The target is an Immunity protein 45 domain-containing protein from Pseudomonadota, possibly a single domain of it.

Target sequence: MDTADLQPQIRADWQPLSQLVVPGLWRGTVLRITAAQWPYEPVVDLMCLESRVSDCGLSLIVCTGQKAGLTLIELPLEAKFQPDASSLSVEWLRANWGRWIYPECSVEQVLVIPQYPSNMCINHREAAASLDLQVE

Starting minibinder sequence: MELSIEEKVDALLEYFLKNEKVAKILSQMPEEEIKAILRYLIEKRGGDPAMYRHILRYFLFKFFDEDFDALQ

All structures and outcomes described here come from computation, and none has been measured in an experiment.

The first design carries D48E, and predicted binding is improved. Binder position 48 lies in the loop between helices 3 and 4, where aspartate forms a salt bridge with the target's R99. Glutamate keeps that bridge. Its extra methylene may let the charges meet more comfortably, although the contacts themselves show no difference. This design becomes the running best.

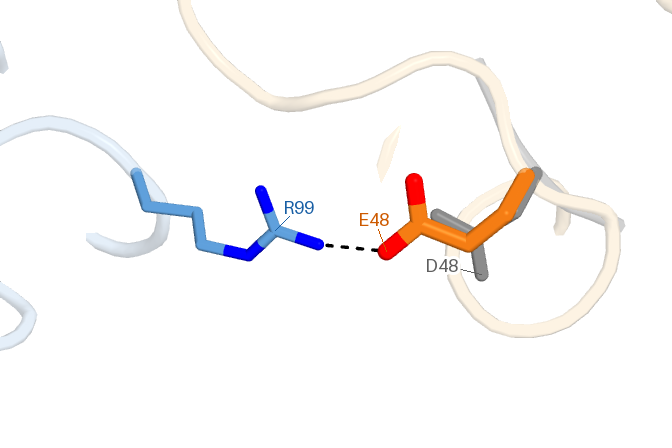
D48E beside the target's R99, with the old side chain in gray, the new one in orange and target residues in blue. Throughout, dashed lines are the polar contacts of just the one model drawn; some don't hold up in repeat predictions, and the text doesn't count them.

Combining R45N, M51G and R57I is predicted to be very harmful, and the complex can no longer be modelled reliably. In the running best, R45 on binder helix 3 lies against the target's R99 and hydrogen bonds to the backbone of W100 and I101. On helix 4, M51 rests on the target's R99 and W100, and R57 touches its E74. Asparagine has much less reach than arginine, and glycine has no side chain to pack, but the blame cannot be divided among these mutations.

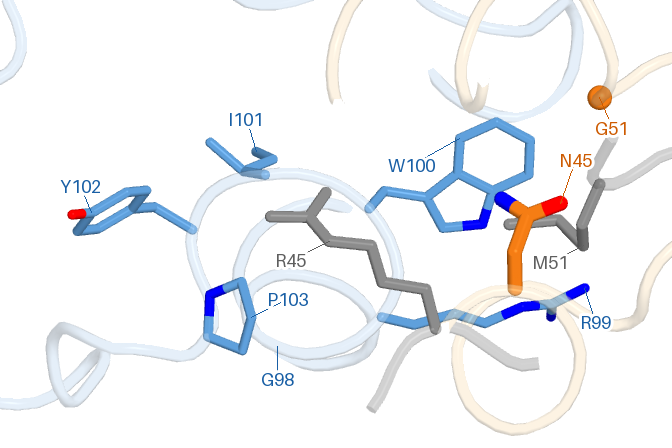
R45N and M51G near target residues G98 to P103.

With R45Q and M51K, predicted binding is greatly reduced. Q45 still touches the target's R99 but loses the hydrogen bonds to W100 and I101. K51 stays against the target's W100 and bonds to the backbone of R99, yet it also brings a positive charge close to that arginine. The binder's H54 loses its own bond to the R99 backbone, among other losses, while its Y58 gains contacts with the target's P103 and E104. Both the missing bonds and the charge repulsion could contribute.

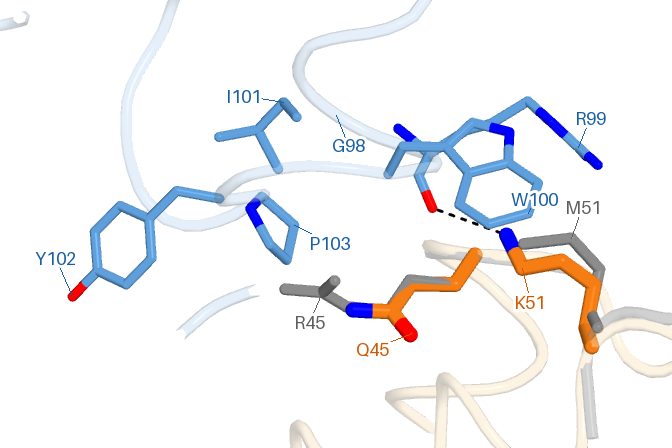
R45Q and M51K alongside the target's R99, W100, I101 and their neighbors.

The single mutation F61M is predicted to be strongly harmful. F61, on binder helix 4, sits in a largely hydrophobic pocket lined by the target's W38, V62, K67, L70, T71 and L72. Methionine keeps much of this packing and the backbone hydrogen bond to K67, but no longer reaches V62 or T71. A slim, flexible chain probably fills the pocket less completely than a flat ring, so hydrophobicity alone seems insufficient.

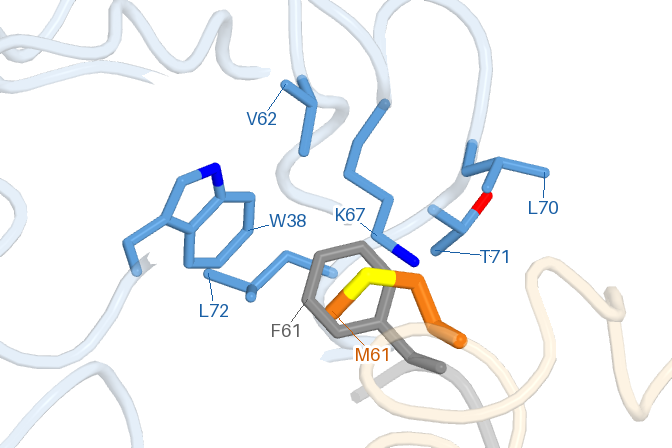
F61M among the target's W38, V62, K67, L70, T71 and L72.

The next design has M51L, R57L and F61V, all in binder helix 4, and predicted binding is sharply reduced. No dependable bound arrangement emerges. Valine is much smaller than phenylalanine and would leave space in the pocket, which makes it a plausible cause. The leucines also alter the residues facing the target's R99, W100 and E74, and their effects cannot be separated from it.

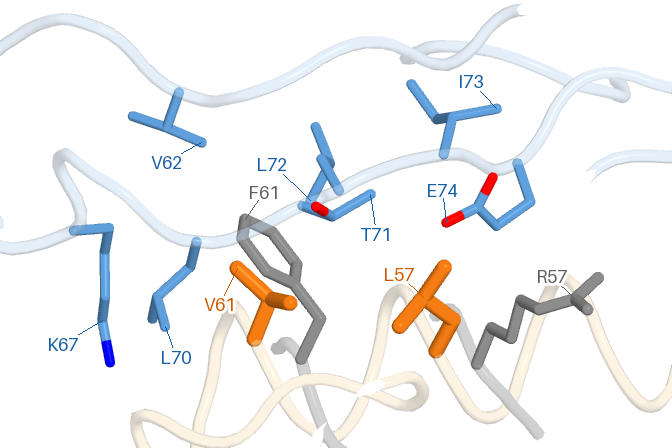
F61V and R57L near the target's V62, K67 and L70 to E74.

R45E together with R57K is predicted to be very harmful, leaving the binder's placement uncertain. Lysine preserves the positive charge near the target's E74, whereas glutamate reverses the charge at binder position 45. It cannot donate the hydrogen bonds that arginine gives to the target backbone, and backbone carbonyls would tend to repel it. That is a likely explanation, though R45E is not tested alone.

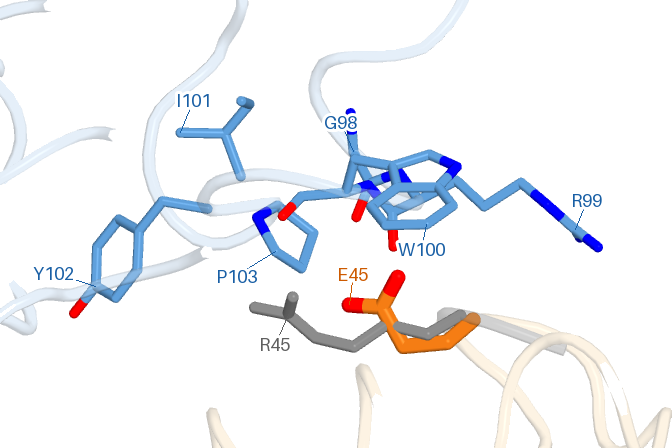
R45E, laid onto the earlier design's pose, beside target residues G98 to P103.

Predicted binding is greatly reduced by F61Y. The mutation adds only a hydroxyl to the binder's ring, yet the model no longer settles on a credible complex. The pocket around the target's V62 and L72 may lack room for that group, or a partner to hydrogen bond with it. Taken with F61M, this suggests a site that is selective for both shape and nonpolar character.

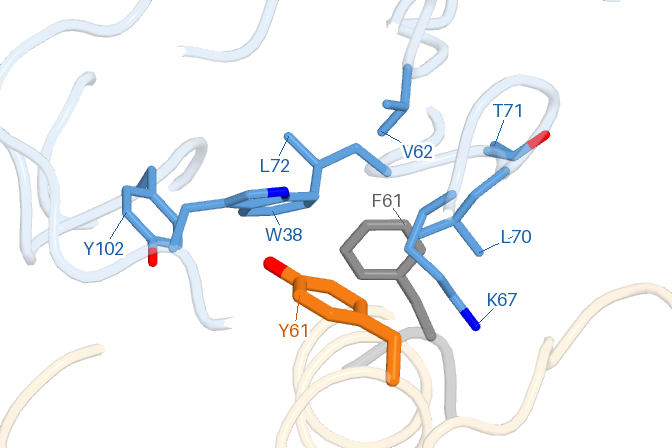
F61Y surrounded by the target's W38, V62, K67, L70, T71, L72 and Y102.

A design with Y58F and D65G is predicted to be highly harmful and gives no trustworthy binding mode. In the running best, Y58 on binder helix 4 leans on the target's Y102, while D65 in the following loop forms a salt bridge with the target's K67 and touches L70. The mutations remove a hydroxyl and a negative charge, and glycine may also loosen the loop. Either mutation could be responsible.

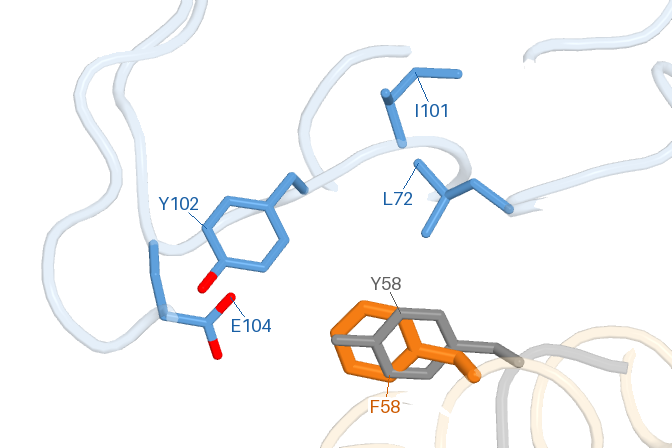
Y58F near the target's L72, I101, Y102 and E104.

When E48A is paired with R57T, predicted binding is much reduced, and the bound position becomes unreliable. Alanine cannot form the salt bridge to the target's R99. Threonine is probably too short to keep arginine's contact with the target's E74, and its branched side chain suits a helix poorly. The pair does not reveal which loss matters more.

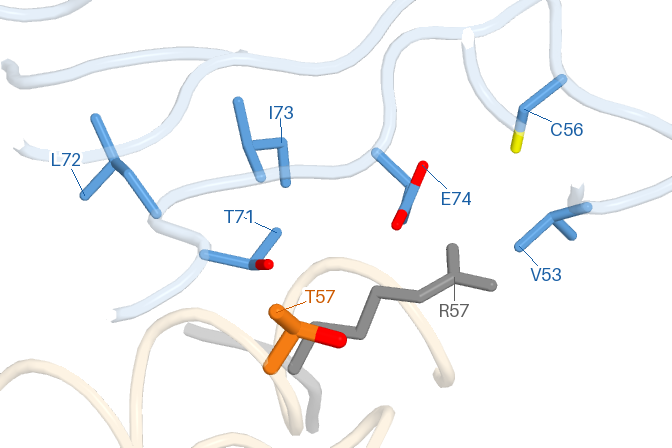
R57T near the target's V53, C56 and T71 to E74.

E48R, F61Y and D67S together are predicted to be severely harmful, again without a convincing complex. F61Y has already had such an effect alone, so the other mutations cannot be judged. Arginine at binder position 48 would replace attraction to the target's R99 with repulsion. The binder's D67, in a loop, only grazes the target's T71 in the running best.

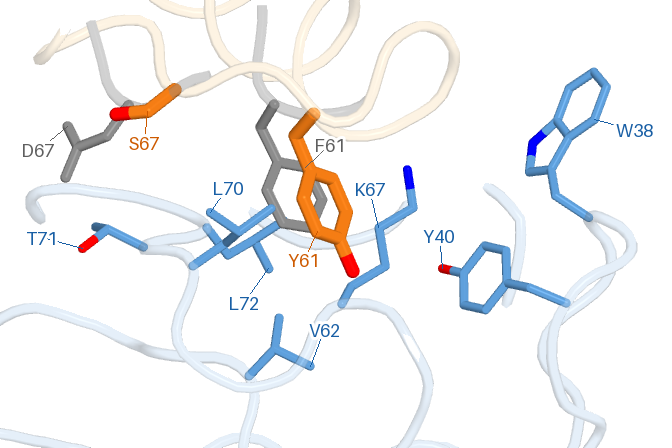
F61Y and D67S near the target's W38, Y40, V62, K67 and L70 to L72.

The combination of I37K and R45K, both in binder helix 3, is predicted to be helpful. Position 37 has no lasting contact with the target before or after. K45 gives up arginine's bonds to the target's W100 and I101, but its side chain bonds to the R99 backbone and lies along R99 and P103. Elsewhere, the binder's Y58 gains a hydrogen bond and its K62 a salt bridge, both with the target's E104. Lysine remains a long, positive donor and may let the binder settle closer to E104, although I37K could share the credit. Both mutations join D48E in the running best.

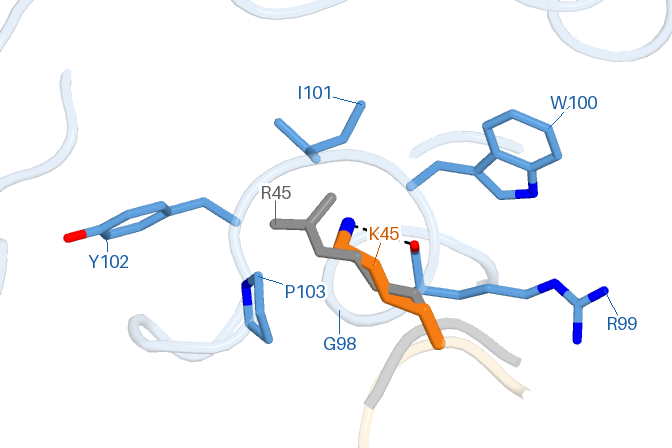
R45K beside target residues G98 to P103.

For K45Y with F61L, predicted binding is heavily reduced and no bound structure can be assigned with confidence. Tyrosine replaces the flexible, charged side chain that reaches the target's R99 backbone with a bulky ring. Leucine takes the aromatic ring out of the pocket by the target's W38 and L72. Each mutation disturbs a position that already looks sensitive.

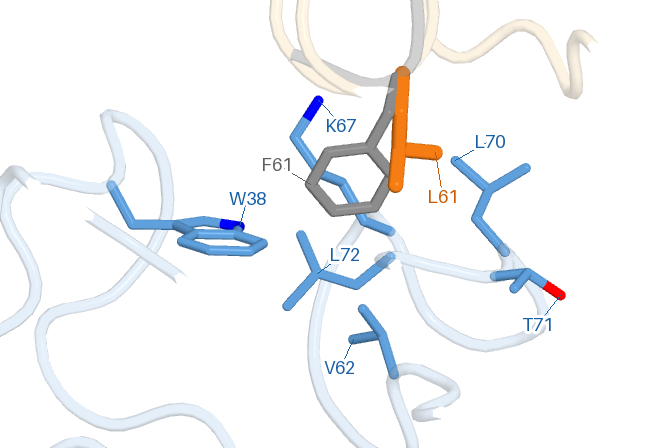
F61L, laid onto the earlier design's pose, among the target's W38, V62, K67 and L70 to L72.

Predicted binding is improved with M1G, Y40F and R57N. The binder's first residue stays clear of the interface. On helix 3, F40 loses tyrosine's hydrogen bond to the target's E104 but rests against both E104 and P103. N57 no longer touches the target's E74, so that contact appears dispensable. The binder's K62 gains a bond to the target's Q37 backbone and packs against E104, and an unfavorable approach between the binder's D69 and the target's E74 disappears. The gain cannot be assigned to any one mutation, and all three are carried into the running best.

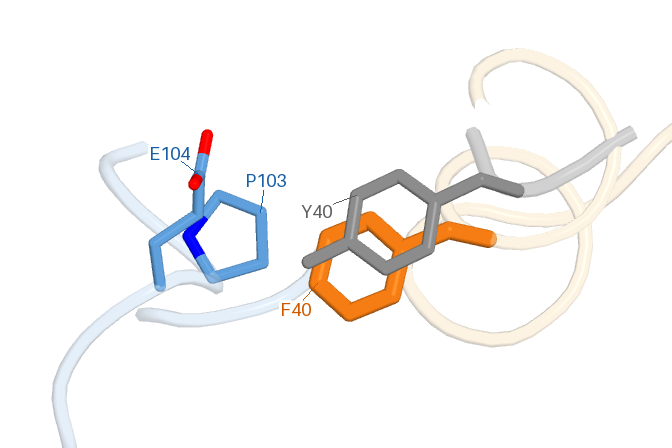
Y40F next to the target's P103 and E104.

On its own, K45L is predicted to be strongly harmful. Leucine keeps the packing against the target's R99 and P103 but loses the hydrogen bonds to R99. The binder's F40 also slips off P103, and its K62 loses bonds to the target's Q37 and Y102. Packing at position 45 is therefore probably not enough. A long, positive side chain that reaches the target backbone is what the favored residues here have in common.

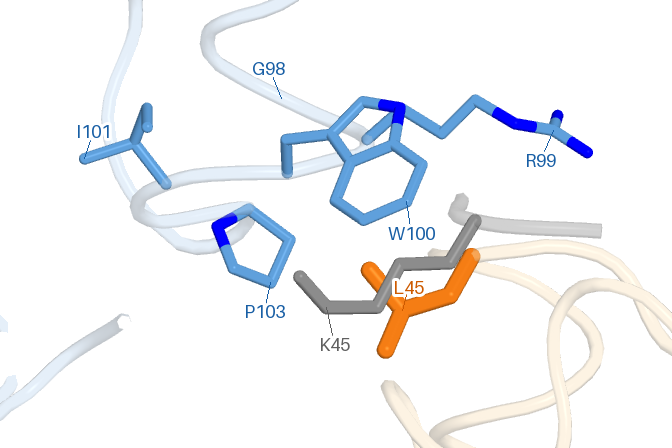
K45L beside the target's G98 to I101 and P103.

With F40L, predicted binding is reduced. Leucine makes no consistent contact with the target, whereas phenylalanine covers P103 and E104. The binder's K62 also loses its bond to the target's Q37 and its packing against E104, and a new hydrogen bond from the binder's D65 to the target's Y40 does not compensate. The ring likely supplies the reach and flat surface needed to meet the proline.

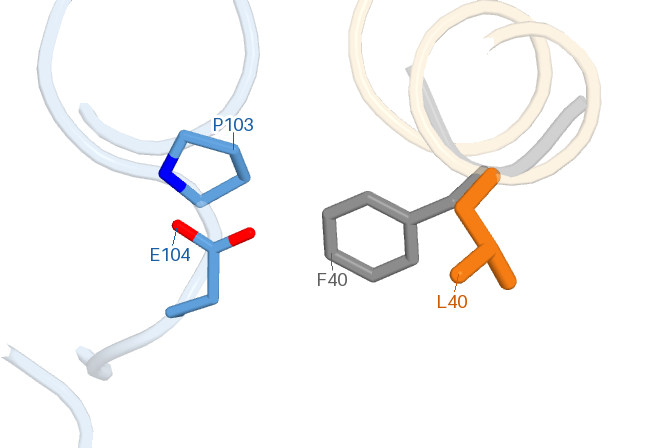
F40L near the target's P103 and E104.

K45W plus H54L is predicted to be very harmful, and the modelled docking becomes doubtful. In the running best, H54 on binder helix 4 nestles against the target's I73 and W100 and hydrogen bonds to the backbone of R99 and W100. A leucine side chain cannot make such bonds, and tryptophan lacks lysine's charge and flexibility. Both mutations probably weaken the hold on the same stretch of target backbone, in unknown proportions.

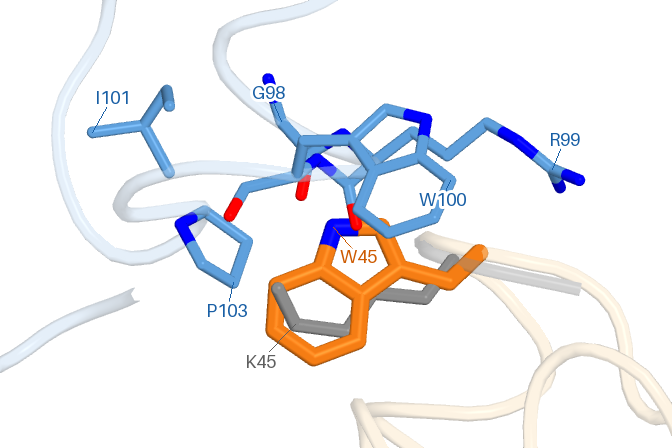
K45W, laid onto the earlier design's pose, beside the target's G98 to I101 and P103.

The mutation K44L leaves predicted binding greatly reduced. At this position on binder helix 3, leucine touches the target's P103 just as lysine does. The differences appear elsewhere: the binder's F40 leaves P103, its K62 packs less against the target's E104, and its D69 again approaches the like-charged E74 of the target. A small shift of the binder is possible, but the contacts do not fully explain so large an effect.

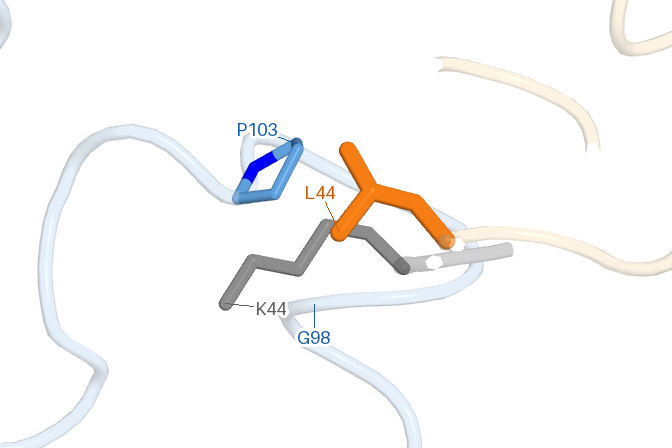
K44L near the target's G98 and P103.

Introducing F40K and Y58L is predicted to be highly harmful, with no well-defined complex. The running best places F40 against the target's P103 and E104, and Y58 against its Y102 and P103 with a hydrogen bond to E104. The mutations remove both rings from this loop. Lysine could in principle pair with E104, but nothing suggests that this offsets the loss, and the separate costs are unknown.

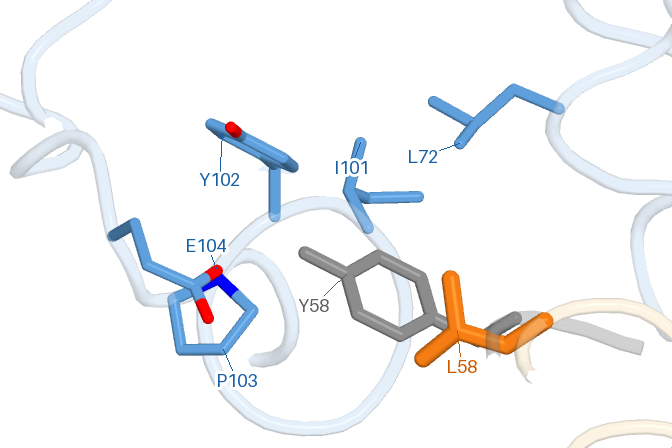
Y58L near the target's L72 and I101 to E104.

The best design overall carries M1G, I37K, Y40F, R45K, D48E and R57N. Its predicted binding is greatly improved over the start, and its interface is modelled with confidence.

Final sequence: GELSIEEKVDALLEYFLKNEKVAKILSQMPEEEIKAKLRFLIEKKGGEPAMYRHILNYFLFKFFDEDFDALQ

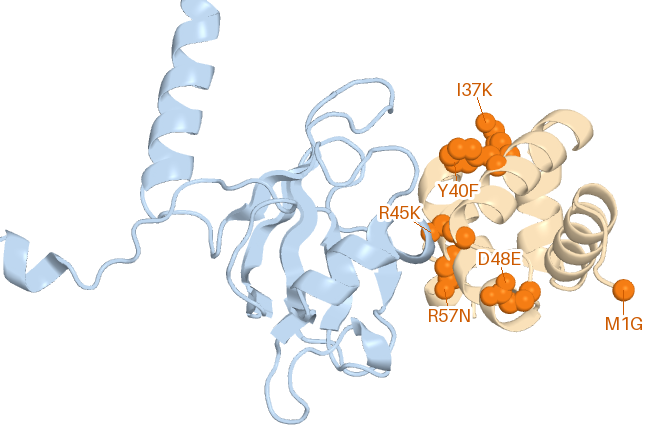
The whole final complex, with the target in pale blue, the binder in pale orange and side chains that differ from the start as orange spheres.

The predictions favor a binder that holds two regions of this target. One is the pocket formed by W38, V62, K67 and L70 to L72, which prefers phenylalanine at binder position 61. Methionine and tyrosine are each strongly disfavored, and no design with leucine or valine there fares well. Beside the pocket, the binder's D65 pairs with the target's K67.

The other region runs from the target's R99 to E104. Its exposed backbone favors a long, positive hydrogen bond donor at binder position 45, lysine or arginine, while the R99 side chain is better served by glutamate than aspartate at position 48. Around the target's P103, the predictions favor an aromatic ring at binder position 40 and lysine at 44. The binder's M51, H54, Y58 and K62 complete the interface and are sensible to keep, although the first three are only mutated in combinations and K62 is never varied. Position 57 need not touch the target.

The predictions argue against swapping leucine for the binder's F40, K44 or K45, even where a contact survives, and against changing the ring at position 61. Less certainly, they also argue against a positive charge at binder position 48 or 51, next to the target's R99.